# A nanobody against an SCP2 domain-containing protein

The target is an SCP2 domain-containing protein from Bacillaceae.

Target sequence: MEIKEWVGQAKNLFIKKEYLQIILPIEEKIVEFNGINEKLFVRFSKKAPFIEVIDRSIPQLRVNFTKDGWESLYSGSQRLSLLLKLKDASFDGNYRLLLLIETIFQYTSVESDKKLLENC

Starting nanobody, numbered sequentially along the chain: EVQLVESGGGVVQPGGSLRLSCAASGSTSGRIFMAWYRQAPGKQRELVALIFAMGLAASADSVKGRFTISRVNAKDTVYLQMNSLRPEDTALYYCYMLKRAGRTEYDYWGQGTLVTVSS

Predicted complex (target, then binder):
Amino acid sequence: MEIKEWVGQAKNLFIKKEYLQIILPIEEKIVEFNGINEKLFVRFSKKAPFIEVIDRSIPQLRVNFTKDGWESLYSGSQRLSLLLKLKDASFDGNYRLLLLIETIFQYTSVESDKKLLENC
Amino acid sequence: EVQLVESGGGVVQPGGSLRLSCAASGSTSGRIFMAWYRQAPGKQRELVALIFAMGLAASADSVKGRFTISRVNAKDTVYLQMNSLRPEDTALYYCYMLKRAGRTEYDYWGQGTLVTVSS
Repeated sequence: MEIKEWVGQAKNLFIKKEYLQIILPIEEKIVEFNGINEKLFVRFSKKAPFIEVIDRSIPQLRVNFTKDGWESLYSGSQRLSLLLKLKDASFDGNYRLLLLIETIFQYTSVESDKKLLENC
Repeated sequence: EVQLVESGGGVVQPGGSLRLSCAASGSTSGRIFMAWYRQAPGKQRELVALIFAMGLAASADSVKGRFTISRVNAKDTVYLQMNSLRPEDTALYYCYMLKRAGRTEYDYWGQGTLVTVSS
């Protein structure tokens, strides 16, 4: 799955589960996601549409994934915090945004929702 | 089965502080978050603050800067620190836990603890 498709799933989650909007930043924040063949700038905000792919902008957080890192994170077999420790992901920037991203991944895993929840 | 027990409610003057606590017992496997909700007479129950199992916490805009949710280690005990209390904060405060197994979510509610803010 591409990072852009995950962003769409995350947007739908925050639309469907309004209580989750509480964790979105009041002032918009921009996260740069970097995969093997994909670079995206994504805006996060409490104002609709909550999560949106945008044109290149100055990000408060950059997150980078290896191919294996992205696939394991998306499938739910590994948490982002473990990928960072193992060097299958890296980041630079705002740590609070990083926690937000990890929380959203916990909710959006396609095949492994049960597995991710049990790791807590 | 999960049981949630709140404590710390009471009567306080405007501007005062209270700390609510919620102790969870039973199986917390699959916990997504714990939260505080409140319900004033004649109003719908509203989310006040939540904390995810991995530690991300947030408070509702109506109480941001005044109320803080926190968690203490292995007991799955959560607190709500309430500062600068106002009469509109008067409500029954409930502890809440959301768990997930597969695609099914399970919720658990405490009995509530009353907070009254009056002069």

All structures and binding outcomes here come from computation, and none has been measured.

## CDR2 and CDR3

Step 1 applies L56E/G102S/E105R to the starting design, and predicted affinity decreases sharply. No reliable complex is modelled, so only the old contacts can guide us. The binder's Leu56 lies against target Ile23, Leu100 and Thr103, a largely nonpolar setting for a carboxylate. Its Glu105 forms a salt bridge with target Lys17, which arginine would be expected to repel. Either substitution could be responsible.

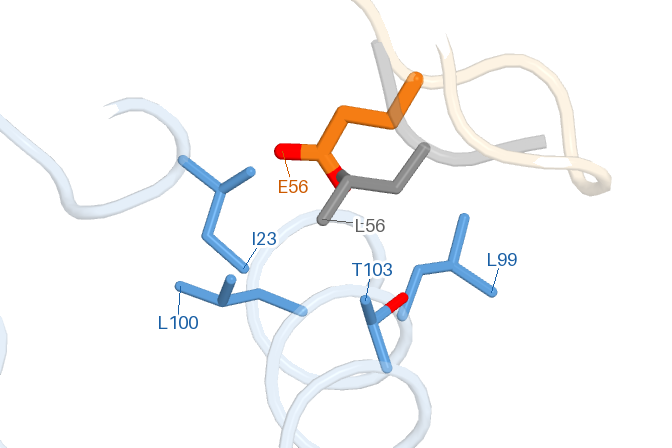
L56E near target Ile23, Leu99, Leu100 and Thr103, with the old side chain gray, the new one orange and target residues blue. Dashes in these pictures mark polar contacts in a single prediction; the text counts only contacts that most of the models share.

Step 2, R100K/A101L in CDR3, ranks higher and becomes the running best. The binder's Arg100 rested on target Tyr107, close to the like charge of target Lys17. Lysine instead hydrogen bonds to the Tyr107 backbone, and Leu101 reaches target Asp113, where alanine had no lasting contact. Binder Glu105 also gains a hydrogen bond to Tyr107. Less repulsion and added packing may both help.

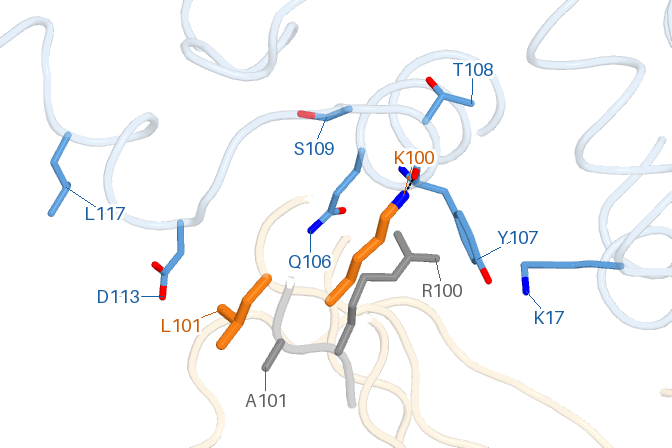
R100K/A101L with target Lys17, Tyr107 and Asp113.

## The central patch and its surroundings

With S29T/F52L in step 3, predicted affinity is lower. In CDR2, the binder's Phe52 spans target Leu20, Ile23, Thr103 and Tyr107, whereas leucine keeps only Ile23 and Thr103. Nearby, binder Leu56 loses its own hold on those two residues. Neither serine nor threonine at CDR1 position 29 engages the target steadily, so the change at 52 is the likelier cause.

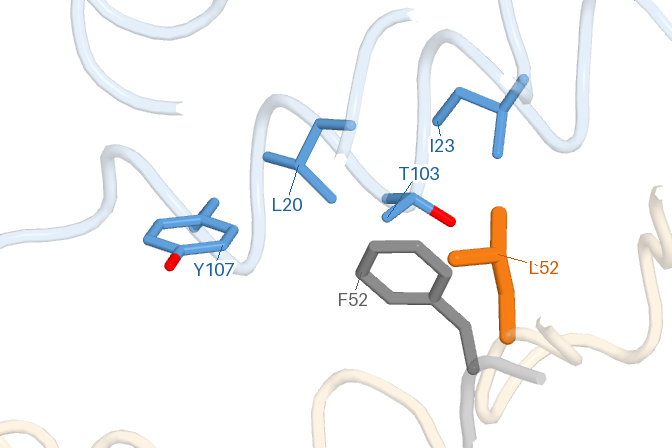
F52L among target Leu20, Ile23, Thr103 and Tyr107.

Step 4, A58L/R103I, ranks far lower and yields no dependable binding mode. The binder's Ala58 sits against target Ile22 and Ile23, where leucine may not fit. However, the same step replaces CDR3 Arg103, which rests on target Val110, so the effects cannot be separated.

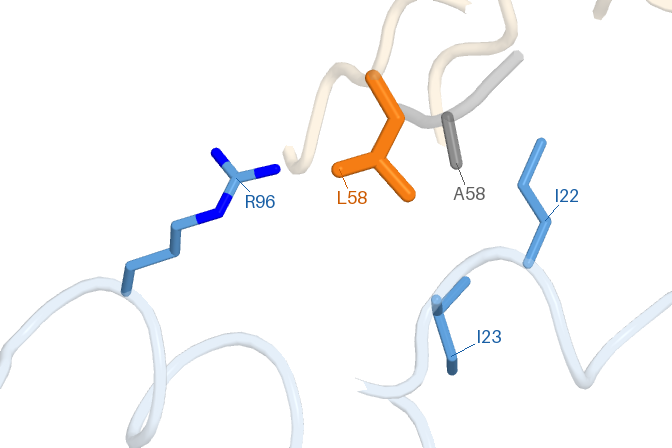
A58L beside target Ile22, Ile23 and Arg96.

In step 5, R31S/F52K, predicted affinity decreases greatly, and again the placement is uncertain. The binder's Arg31 only grazes target Gln106. Lysine at 52 is more suspect, since it would bring a charge into the mostly hydrophobic patch that phenylalanine covers.

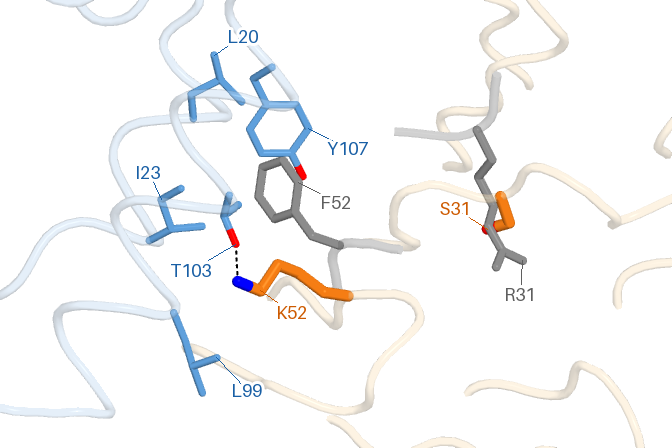
R31S/F52K with target Leu20, Ile23, Thr103 and Tyr107.

Step 6 combines F52L/M54A/E105L and ranks much lower, without a trustworthy complex. Besides changing binder position 52, it shortens Met54, which lies along target Glu102 and Gln106. It also removes the carboxylate that links binder Glu105 to target Lys17 and Tyr107. Several parts of the interface are disturbed at once, so no single cause stands out.

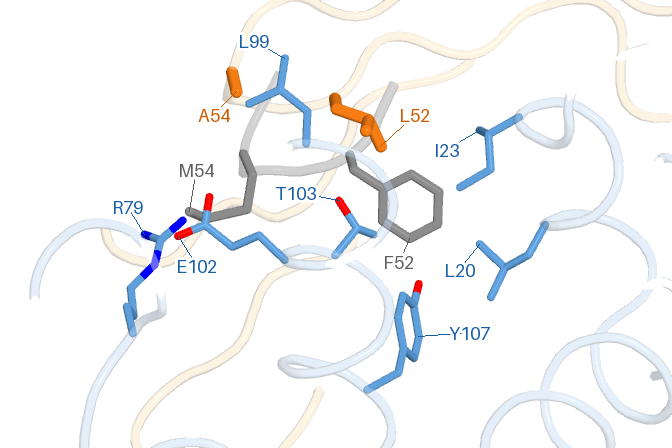
F52L/M54A with target Leu20, Ile23, Glu102, Thr103 and Tyr107.

For step 7, F52L/K100L/T104K, predicted affinity is far lower. Binder Leu52 again misses target Leu20 and Tyr107. Leucine at binder position 100 touches Tyr107 but cannot supply lysine's hydrogen bond to its backbone, and position 104 stays out of steady contact. New packing elsewhere, including binder Leu98 on target Tyr19, evidently does not compensate.

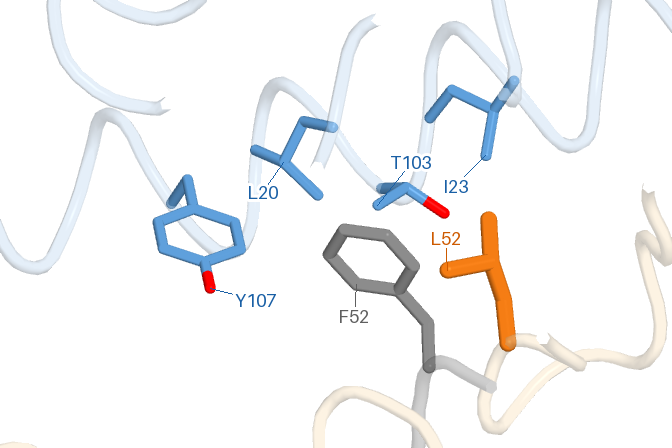
F52L against target Leu20, Ile23, Thr103 and Tyr107.

Step 8 isolates F52L, and the design ranks lower. Leucine once more keeps only target Ile23 and Thr103, and the nanobody shifts: its Leu56 leaves target Leu99 and Thr103, and its Ala58 leaves Ile23. In this background, the cost may come as much from unsettling the neighbours as from losing the ring's contacts.

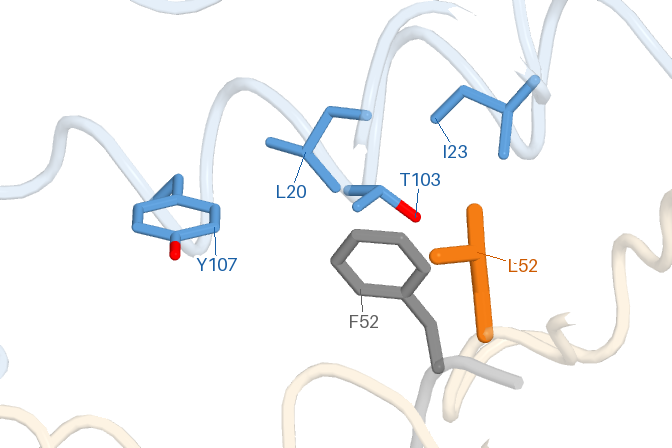
F52L with target Leu20, Ile23, Thr103 and Tyr107.

Step 9 is A58I alone, and predicted affinity decreases steeply, with no credible complex. Isoleucine suits target Ile22 and Ile23 chemically, but a branched side chain probably lacks room where the binder's alanine already touches them. Crowding would also account for step 4.

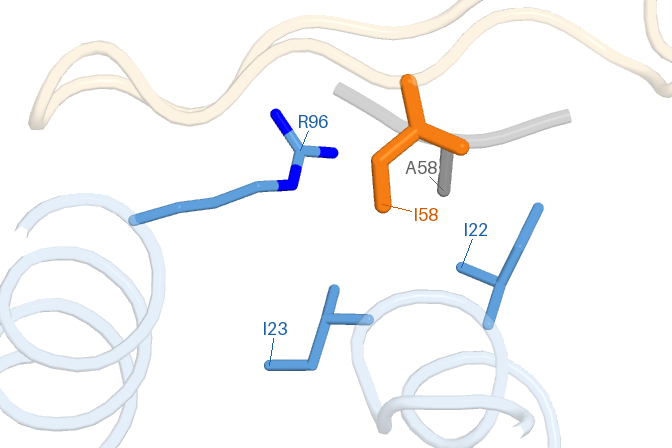
A58I next to target Ile22, Ile23 and Arg96.

## Loop edges and the helical face

Step 10, G102L, ranks lower. In CDR3, the binder's Gly102 brushes target Ser109, Val110 and Asp113, while leucine gains a backbone hydrogen bond to Asp113. The contacts do not explain the result, though the loop may benefit from glycine's flexibility.

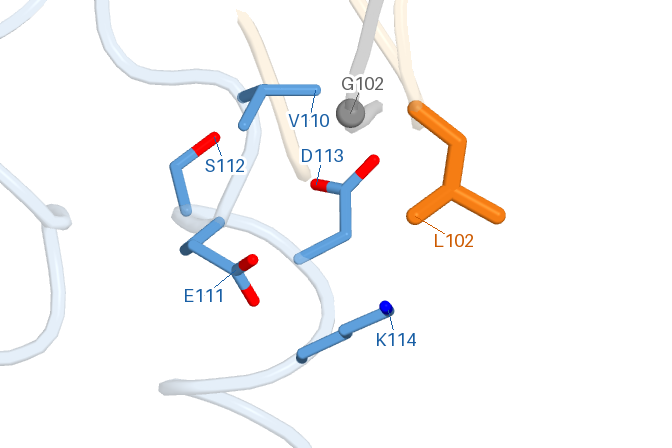
G102L near target Val110, Asp113 and Lys114.

Predicted affinity is much lower after step 11, L50Y/R103Y, and the binding mode is unresolved. The binder's Leu50, in CDR2, contacts target Ile22, and its Arg103 contacts Val110. Tyrosine might crowd either site, and this step alone cannot tell them apart.

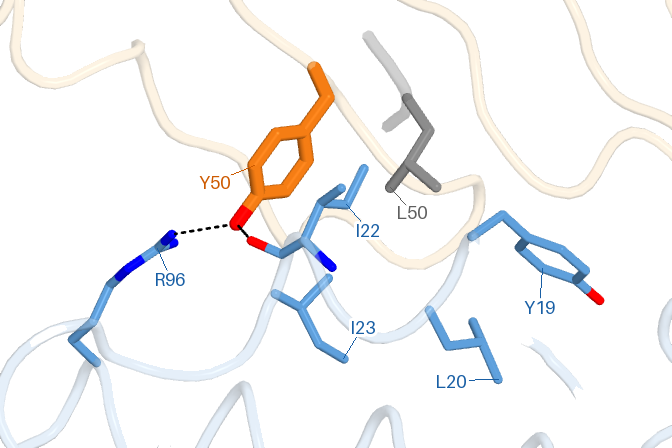
L50Y beside target Tyr19, Leu20, Ile22 and Ile23.

In step 12, S29F/I32L/M54N, predicted affinity increases, giving a new running best. In CDR1, Phe29 reaches target Leu116, which serine did not engage, and Leu32 adds target Gln106 to the Tyr107 contact that isoleucine made. In CDR2, methionine's packing on target Glu102 and Gln106 gives way to Asn54 hydrogen bonds with Glu102, Thr103 and the backbone of Leu99. An amide can both donate and accept, which suits these polar groups. The gain belongs to the set, and comes despite binder Lys100 and Glu105 losing their hydrogen bonds to Tyr107.

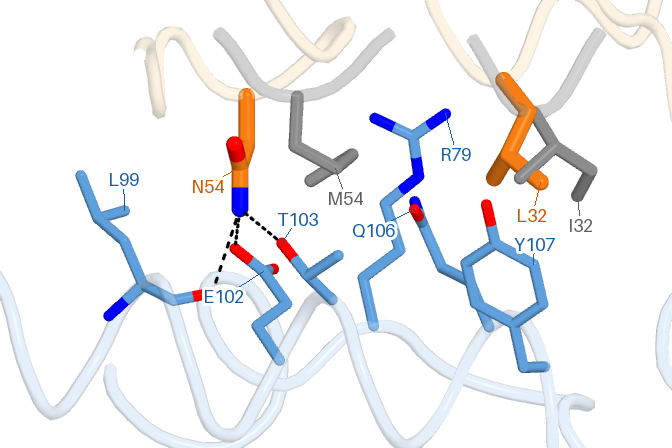
I32L/M54N with target Leu99, Glu102, Thr103, Gln106 and Tyr107.

Step 13, N54A/A58G/L101A, ranks far lower. Binder Ala54 cannot make asparagine's side-chain hydrogen bonds, Gly58 only skims target Ile22 and Ile23, and Ala101 gives up a light contact with target Asp113. The CDR3 hydrogen bonds to Tyr107 return, but apparently cannot offset these combined losses.

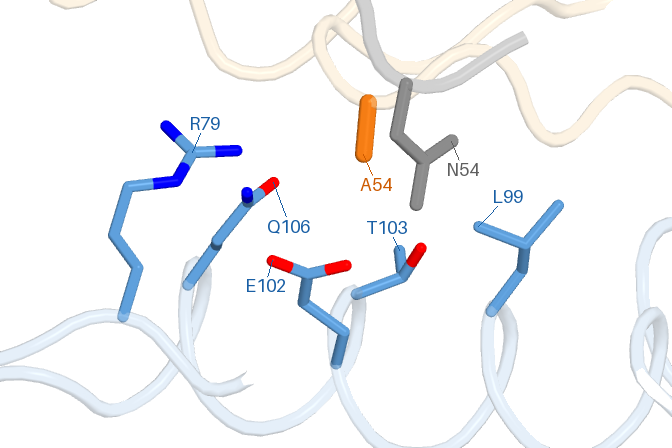
N54A near target Leu99, Glu102, Thr103 and Gln106.

Step 14 introduces F52A, which ranks higher and is carried forward. Alanine keeps only target Thr103, but the binder's Phe33 moves from target Tyr19 onto Leu20 and Thr103, while its Leu50 moves from Ile22 onto Tyr19. The salt bridge from framework Asp61 to target Lys46 is lost. Why should alanine help when leucine did not? Perhaps it leaves enough space for Phe33 to take over, whereas leucine neither replaces the ring nor makes way. The step 12 substitutions are also present now and may matter.

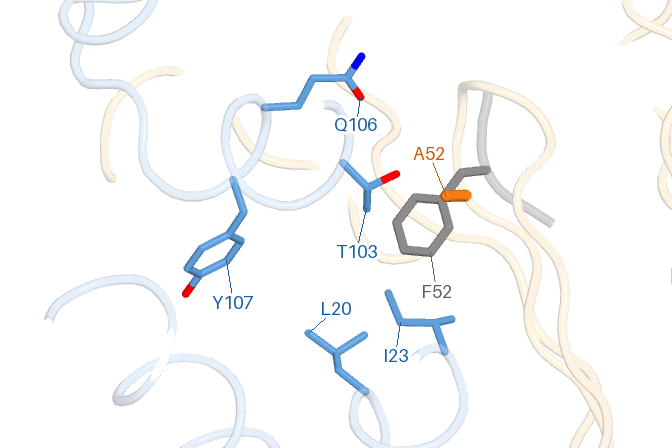
F52A with target Leu20, Ile23, Thr103 and Tyr107.

With L32I/N54A in step 15, predicted affinity decreases. Binder position 32 contacts target Gln106 and Tyr107 with either side chain. Ala54, however, merely rests against target Glu102, without asparagine's hydrogen bonds, and binder Tyr96 loses its hydrogen bond to target Tyr19. This points toward Asn54 as the more important residue, without isolating it.

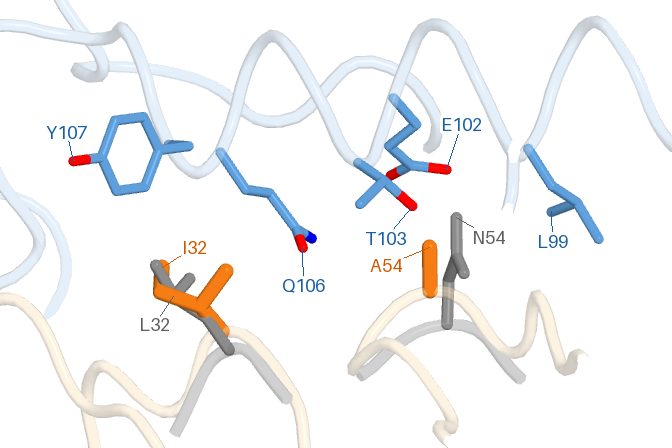
L32I/N54A with target Leu99, Glu102, Thr103, Gln106 and Tyr107.

Step 16, R103Y, leaves predicted affinity about the same, and the running best keeps arginine. Both binder side chains lie against target Val110, so the charge seems dispensable here. That makes L50Y the likelier problem in step 11, although the background differs.

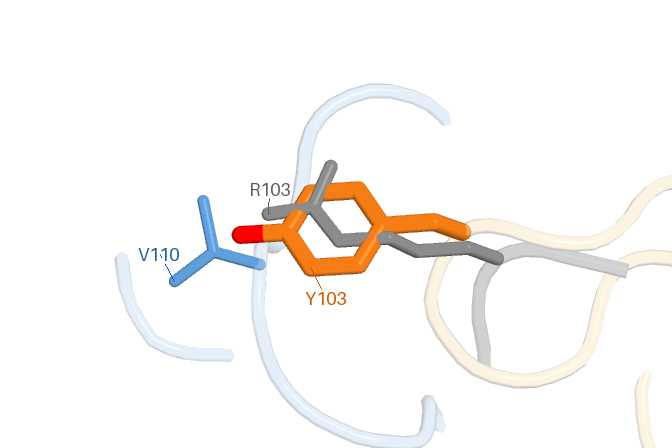
R103Y against target Val110.

## The whole interface

The best design overall comes from step 14 and carries S29F/I32L/F52A/M54N/R100K/A101L. It ranks far higher than the start, and its interface is modelled with confidence.

Final sequence: EVQLVESGGGVVQPGGSLRLSCAASGSTFGRLFMAWYRQAPGKQRELVALIAANGLAASADSVKGRFTISRVNAKDTVYLQMNSLRPEDTALYYCYMLKKLGRTEYDYWGQGTLVTVSS

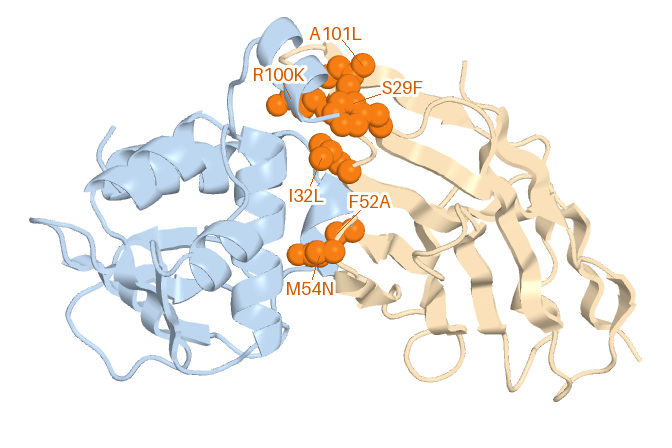
The final complex, with the target pale blue, the binder pale orange and side chains that differ from the start as orange spheres.

The predictions favor a binder that covers the target's hydrophobic helical face with closely fitted side chains. Binder Leu47 and Leu50 meet target Tyr19, Leu56 meets Ile23, Leu99 and Leu100, and Ala58 fits against Ile22 and Ile23. Phe33 covers target Leu20 and Thr103, with a small residue at 52 beside it. In CDR1, nonpolar side chains extend the surface: Leu32 on target Gln106 and Tyr107, and Phe29 on Leu116 and Cys120.

At the polar sites, the favored designs supply matching partners. Binder Asn54 hydrogen bonds to target Leu99, Glu102 and Thr103, Tyr96 to Tyr19, and Lys100 to the Tyr107 backbone. Glu105 pairs with target Lys17 and also bonds to Tyr107.

The predictions argue most directly against isoleucine at binder position 58, leucine at 102 and, in the background tested, leucine at 52. On the weaker evidence of combined substitutions, they also disfavor charge at 52 or 56, tyrosine at 50, and removing the polar groups at 54, 100 or 105.